Q: How does a nanobody grip a surface where greasy side chains, including a tryptophan, lie among charged groups and a strand's polar backbone? That is the problem posed by this site on a bacterial plasmid stabilization system protein.

The target is: MKSIIIHEDAEAELWHAVDFYEDKVPGLGLDFEKSIRIALSSVQEAPKRWPKSKNGARRLLLDRFPFAIFYIEYTDFIWVIAFAHTSRKPFYWKKRIF

The starting nanobody is: QVKLEESGGGLVQAGGSLRLSCAASERRFILRAVAWFRQAPGAEREFVAVINGLDDSTYYADSVKGRFTISRDNAKVTVYLQMNNLKREDTAVYFCAVLRKGSESYSEDAIEYWGQGTQVTVSS

The predicted pose of the binder on its target:
């Protein structure tokens, strides 16, 4: 399985979202983290399973949270470019493509 | 900066057990690979065990296989090293370490953050 490398701005998005959910309901931030870990493990197991967008990044939509994971499969690793709230402007992460 | 706090070290008789803990100061830790290294007096620091942050896959040095178990509690952001059937040669300072993102190596060069270390002494 290929290693996952997370863009620093995507990592910041992740932890901002965790803090947001935890502030709303104790334990909800932990639920969000768990959903992300499961999703990333699924991407690592089957990186071609989710559809590509117009710019070549693949999009995995979470079940329980209004967030999508955007990633690109490279030869040696998987590049995670965003943990994006579904209300965010499309392709705001375009400059993060490696 | 990630800060790593080791605990659980101490003095134990040969054949005994200890459990080391490595608690991270930040939740960012939950997705990282975490390793234990050890350094005996006058020796080089050597790899002991590693657990992957995504799938909890593990790998052990041959010298500790079957005696040591690495595990993680993501809710507590803590990694454990259960050390059973301890031997005098297990006496060392044990370091918790976070691997660089995307690392495929378990050498010291692959480590981004080190803990301060906790002493384990196995007496006869």
């Amino acid at each position: 399985m290929k290693s996952i490398i997370i863009h620093e701005d995507a990592e910041a998005e992740l932890w901002h979202a965790v803090d947001f959910y935890e502030d709303k309901v104790p334990g909800l931030g932990l639920d969000f983290e768990k959903s992300i870990r499961i999703a990333l493990s699924s991407v690592q197991e089957a990186p071609k399973r989710w559809p590509k967008s117009k710019n070549g990044a693949r999009r995995l939509l979470l079940d329980r949270f209004p967030f999508a994971i955007f990633y690109i499969e490279y030869t040696d690793f998987i590049w995670v470019i965003a943990f994006a709230h579904t209300s965010r402007k499309p392709f705001y992460w375009k400059k993060r493509i490696f | 900066q990630v800060k790593l706090e080791e605990s659980g070290g101490g003095l134990v008789q040969a054949g005994g057990s200890l459990r080391l803990s490595c608690a991270a100061s930040e939740r960012r830790f939950i997705l990282r690979a975490v390793a234990w290294f050890r350094q005996a007096p006058g020796a080089e620091r050597e790899f002991v065990a590693v657990i992957n942050g995504l799938d909890d896959s593990t790998y052990y040095a041959d010298s500790v296989k079957g005696r040591f178990t690495i595990s993680r509690d993501n809710a507590k952001v803590t990694v454990y090293l259960q050390m059973n059937n301890l031997k005098r040669e297990d006496t060392a300072v044990y370091f918790c370490a976070v691997l660089r993102k995307g690392s495929e190596s378990y050498s010291e060069d692959a480590i981004e953050y080190w803990g301060q270390g906790t002493q384990v002494t196995v007496s006869s």

A: It has to cover the nonpolar parts without burying polar groups that lack partners. The structures and binding changes discussed here are computed predictions, not experimental observations. Numbering runs sequentially along each chain, without an antibody scheme. Mutations are always in the nanobody, and each variant is built on the reference, the best design so far.

Q: What happens with G53L and L54Y, in CDR2?

A: The starting design has no reliable placement on the target, so neither original residue has contacts to describe. This variant is expected to be a weaker binder. It cannot be placed reliably either, which leaves the loss unexplained.

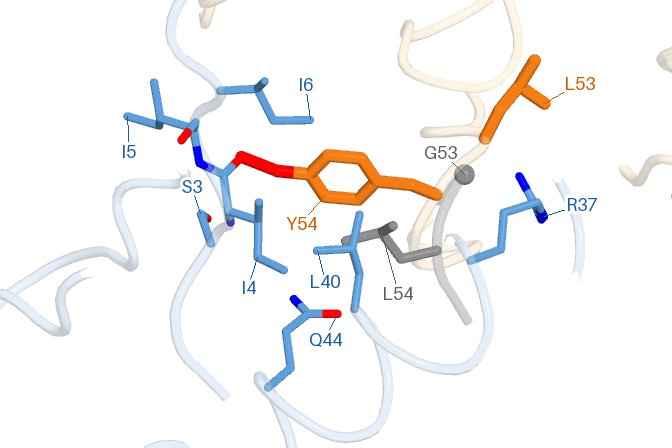
L54Y and G53L are shown near target I4, R37 and L40, with old side chains gray, new ones orange and target residues blue. In every panel, a dashed line is a polar contact in that particular model; a bond that most other predictions lack is treated as absent in the text.

Q: What about D55S in CDR2 with K101Q in CDR3?

A: Again the old contacts are unknown. The pair is expected to give a stronger binder, which becomes the reference. Q101 rests against target I5 and hydrogen-bonds to the backbone of target I6, while S55 makes no lasting contact. A neutral amide plausibly suits that strand, though removing the charge at 55 may also matter.

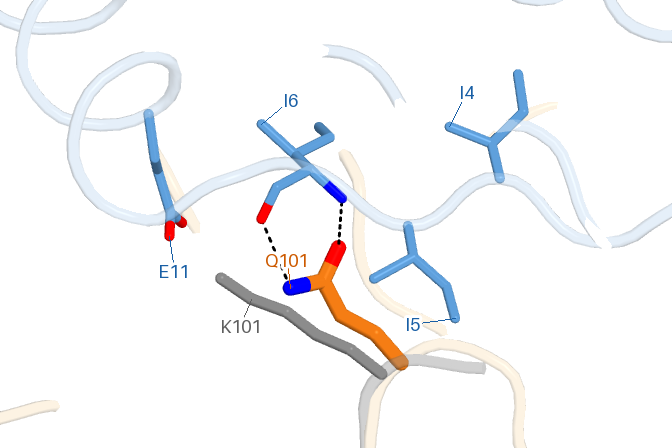
K101Q is shown beside target I4, I5, I6 and E11.

Q: And L54I alone?

A: L54 lies against target I4 and L40, and its backbone hydrogen-bonds to target R37. With isoleucine, the design is expected to be a stronger binder, and the mutation is kept. I54 touches the same nonpolar pair and adds target S41, though the hydrogen bond no longer appears. Branching nearer the backbone probably fits this patch more snugly.

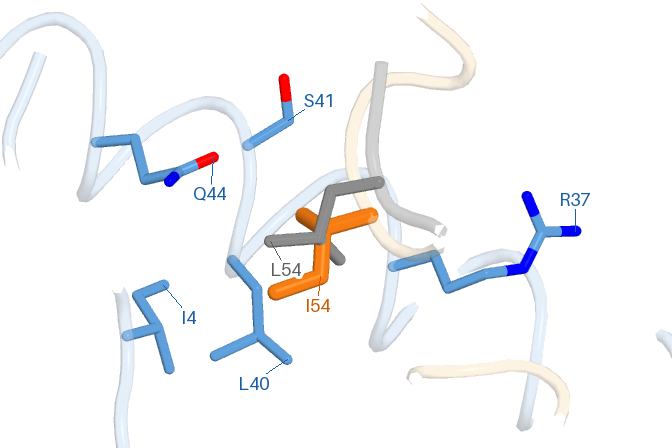
L54I is shown among target I4, R37, L40 and S41.

Q: How do R28M, S55Y and Q101N fare together?

A: R28, in CDR1, leans on target W15, S55 grazes target S41, and Q101 holds the strand. A much weaker binder is expected, so the reference stands. M28 and N101 keep their predecessors' contacts, and Y55 meets target S41 and hydrogen-bonds to target Q44. Other contacts appear too, including a salt bridge from binder R32 to target E11. However, binder R27 loses its salt bridge to target E33, and I54 leaves target S41. Those losses may outweigh the gains, but no single mutation can be blamed.

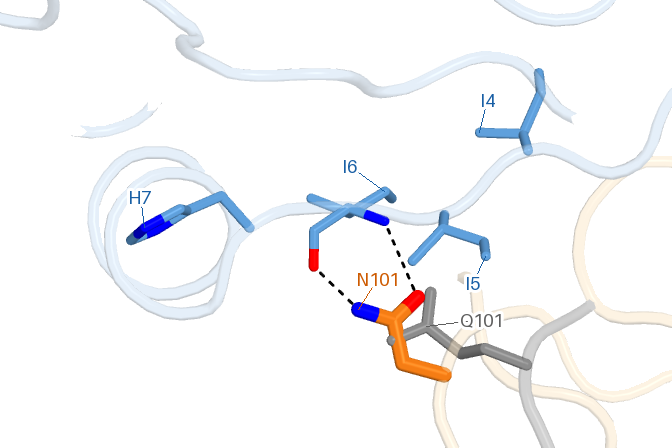
Q101N is shown along target I4, I5, I6 and H7.

Q: What comes of I30V, G53A and I111V?

A: I30, in CDR1, contacts target W15 and E33, G53 brushes target R37, and I111, in CDR3, has no stable contact. The result is expected to be a stronger binder, and all three carry forward. V30 keeps the same partners, neither A53 nor V111 engages the target steadily, and binder R27 now reaches target L30. CDR1 may settle better, but the contacts explain little.

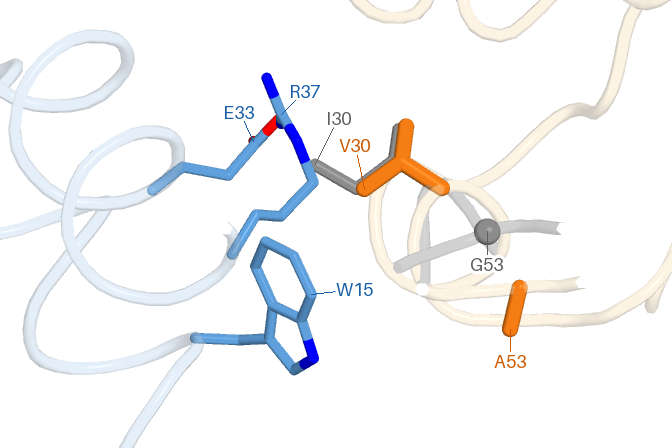
I30V and G53A are shown with target W15, E33 and R37.

Q: Suppose the mutations are F29L, A53G and S55R?

A: Neither F29, in CDR1, nor A53 has a steady partner, and S55 only skims target M1 and Q44. This variant is expected to be a stronger binder and takes over as the reference. R55 lies against target M1 and S41 and hydrogen-bonds to target Q44, while the restored G53 hydrogen-bonds through its backbone to target R37. L29 stays unengaged, and R27 gives up target L30. Arginine's reach and glycine's flexibility could both contribute.

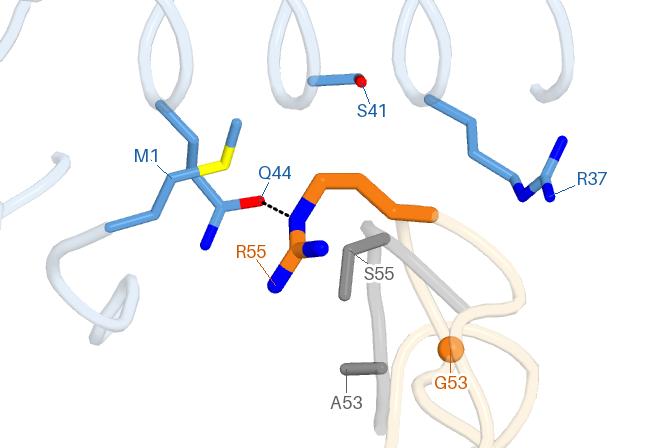
S55R and A53G are shown with target M1, R37, S41 and Q44.

Q: What does G102L do by itself?

A: G102, in CDR3, sits lightly against target S3, I4 and I5. Leucine there is expected to make a much weaker binder and is dropped. L102 presses on target I5, but Q101 stops doing so. The added bulk, or the loss of glycine's backbone freedom, probably disturbs how the loop meets the strand.

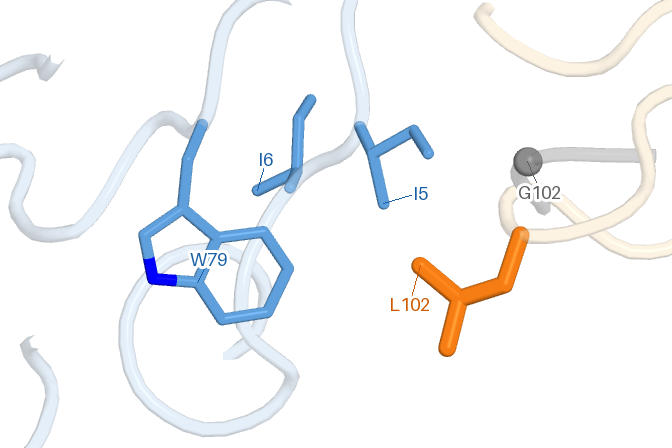
G102L is shown near target I5, I6 and W79, with the old binder laid onto the new pose.

Q: And L31Y and Q101G together with G102L?

A: L31, in CDR1, touches target W15 and R37, while Q101 holds target I5 and I6 with G102 alongside. The combination is expected to be a far weaker binder than the reference, and no trustworthy complex emerges. G102L is harmful alone, so the other mutations' share is unclear.

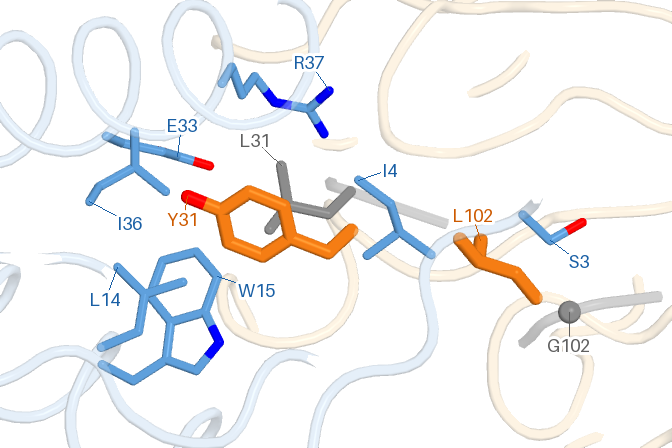
L31Y and G102L are shown with target S3, I4, W15 and R37.

Q: How about G53T, R55E and G102V?

A: G53 bonds to target R37, R55 spans target M1, S41 and Q44, and G102 skirts the strand. Here a much weaker binder is expected. Its position on the target is uncertain, but replacing both glycines with branched residues could strain the loops, and glutamate lacks arginine's reach.

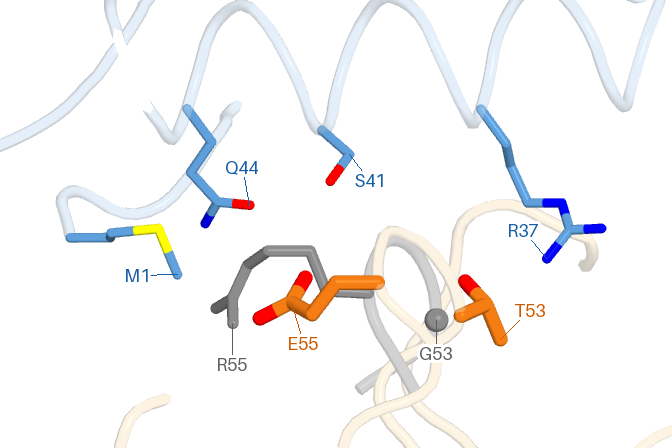
R55E and G53T are shown near target M1, R37, S41 and Q44.

Q: What is predicted for R27E, G53L and I54Y?

A: R27, in CDR1, rests on target W15 and pairs with target E33. G53 has its bond to target R37, and I54 covers target I4, L40 and S41. The variant is expected to be a far weaker binder, with no dependable binding geometry. Glutamate might repel target E33, and the larger CDR2 residues might not fit.

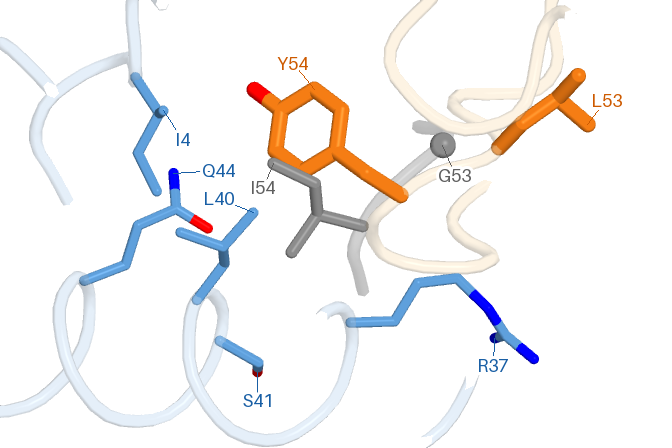
I54Y and G53L are shown beside target I4, R37, L40 and S41.

Q: And R27S, I54S and G102E?

A: These replace the salt bridge partner of target E33, the side chain covering target I4 and L40, and the glycine beside the strand. The expectation is a much weaker binder. Its contacts cannot be assigned, but serine could hardly supply either the charge or the nonpolar surface, and glutamate may crowd the strand.

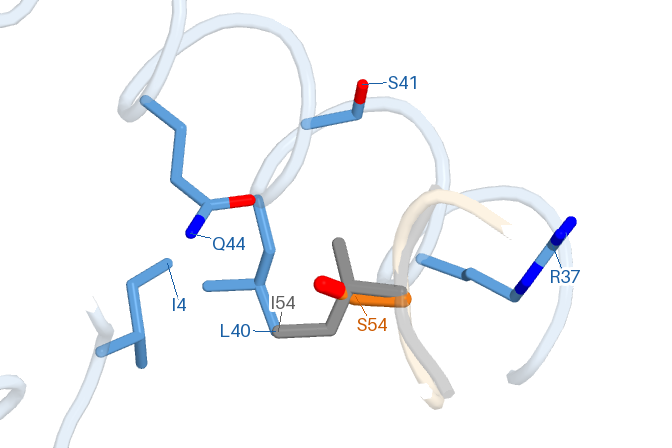
I54S is shown near target I4, L40 and S41, with the variant laid onto the earlier design's pose.

Q: Where do L31Y, Q101V and E104I lead?

A: L31 lies on target W15 and R37, Q101 engages target I5 and I6, and E104, in CDR3, just reaches target D76. This design is expected to be a far weaker binder, and it finds no convincing placement. Tyrosine may be too large at 31, and valine has no side-chain amide to offer the strand, though neither effect is isolated.

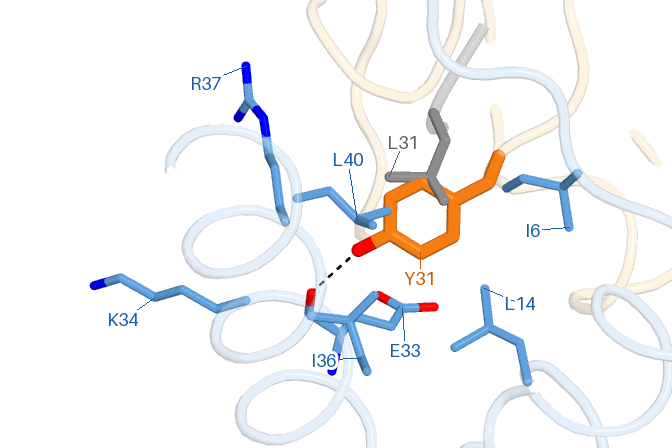
L31Y is shown among target L14, E33, I36 and R37.

Q: What about R55D, Q101K and A110D?

A: R55 contacts target M1, S41 and Q44, Q101 sits on the strand, and A110, in CDR3, has no regular partner. Together the mutations are expected to yield a much weaker binder. D55 only grazes arginine's former partners, and D110 remains unengaged. K101 trades its strand contacts for a salt bridge to target E11, which apparently cannot repay the lost packing and hydrogen bonds.

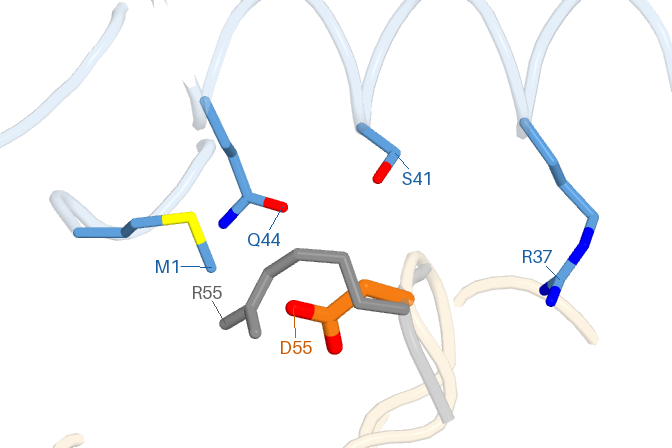
R55D is shown with target M1, R37, S41 and Q44.

Q: How does CDR2 take G53R, I54S and D56E?

A: G53 bonds to target R37 and I54 nestles against target I4, L40 and S41, whereas D56 has no persistent contact. A far weaker binder is expected, and its arrangement on the target is unresolved. Arginine at 53 could crowd or repel target R37, while serine would probably leave the nonpolar patch poorly covered.

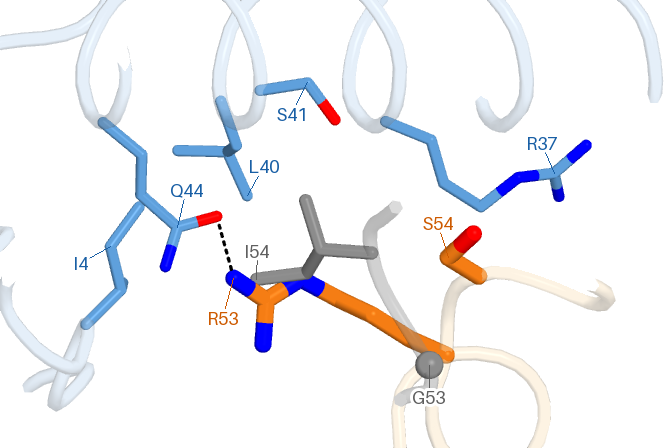
I54S and G53R are shown near target I4, R37 and L40.

Q: And G53D with I54Y?

A: The reference still has G53 bonded to target R37 and I54 on target I4, L40 and S41. The variant is expected to be a much weaker binder. Despite its opposite charge, D53 merely brushes target R37, and the backbone hydrogen bond is gone. Y54 contacts target I4, R37 and L40 but not S41. Close fit seems to count for more here than matching charges.

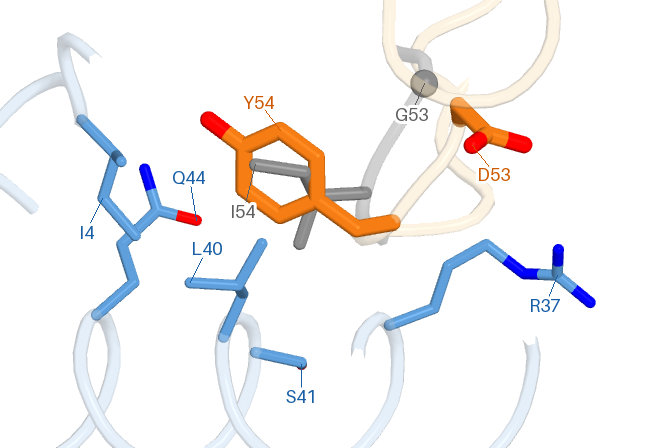
I54Y and G53D are shown with target I4, R37, L40 and S41.

Q: What if G53D comes with R28D and I54F?

A: R28 lies against target W15, G53 bonds to target R37, and I54 fills the patch around target L40. This too is expected to be a far weaker binder, so the reference is unchanged. No clear complex is available to explain it. Aspartate may cover the tryptophan poorly, and a ring at 54 may be the wrong shape.

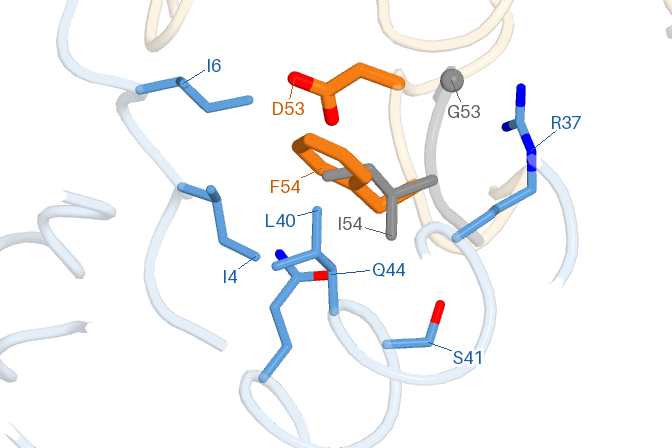
I54F and G53D are shown beside target I4, I6, R37 and L40.

Q: Which design comes out best overall?

A: It is the one carrying F29L, I30V, L54I, D55R, K101Q and I111V relative to the start. It is expected to be a much stronger binder than the starting nanobody, and its interface is predicted with confidence.

Its sequence is: QVKLEESGGGLVQAGGSLRLSCAASERRLVLRAVAWFRQAPGAEREFVAVINGIRDSTYYADSVKGRFTISRDNAKVTVYLQMNNLKREDTAVYFCAVLRQGSESYSEDAVEYWGQGTQVTVSS

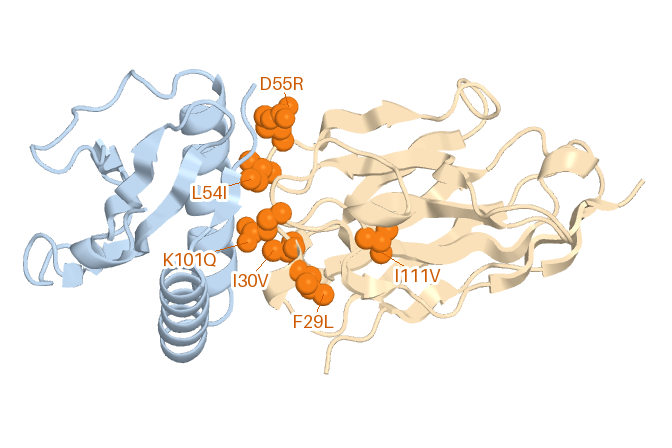
The whole final complex is shown with the target pale blue, the binder pale orange and side chains that differ from the start as orange spheres.

Q: So what does this target want from a binder?

A: The predictions favor a grip shared among all three loops. In CDR1, arginines at 27 and 28 and aliphatic residues at 30 and 31 gather around target W15, with R27 also pairing with target E33. In CDR2, they favor a very small residue at 53, where glycine's backbone bonds to target R37, isoleucine at 54 against target I4, L40 and S41, and a long hydrogen-bonding arginine at 55 reaching target Q44. In CDR3, they favor glutamine at 101 against target I5 and the backbone of I6, followed by glycine.

They disfavor bulk at 53 and 102, aromatic rings or serine at 54, tyrosine at 31, and acidic replacements for the interface arginines. Only the preferences for isoleucine over leucine at 54 and glycine over leucine at 102 rest on single mutations, so the others are more tentative. Throughout, a new contact is a poor predicted bargain when it costs the hold on the strand or the salt bridge to target E33.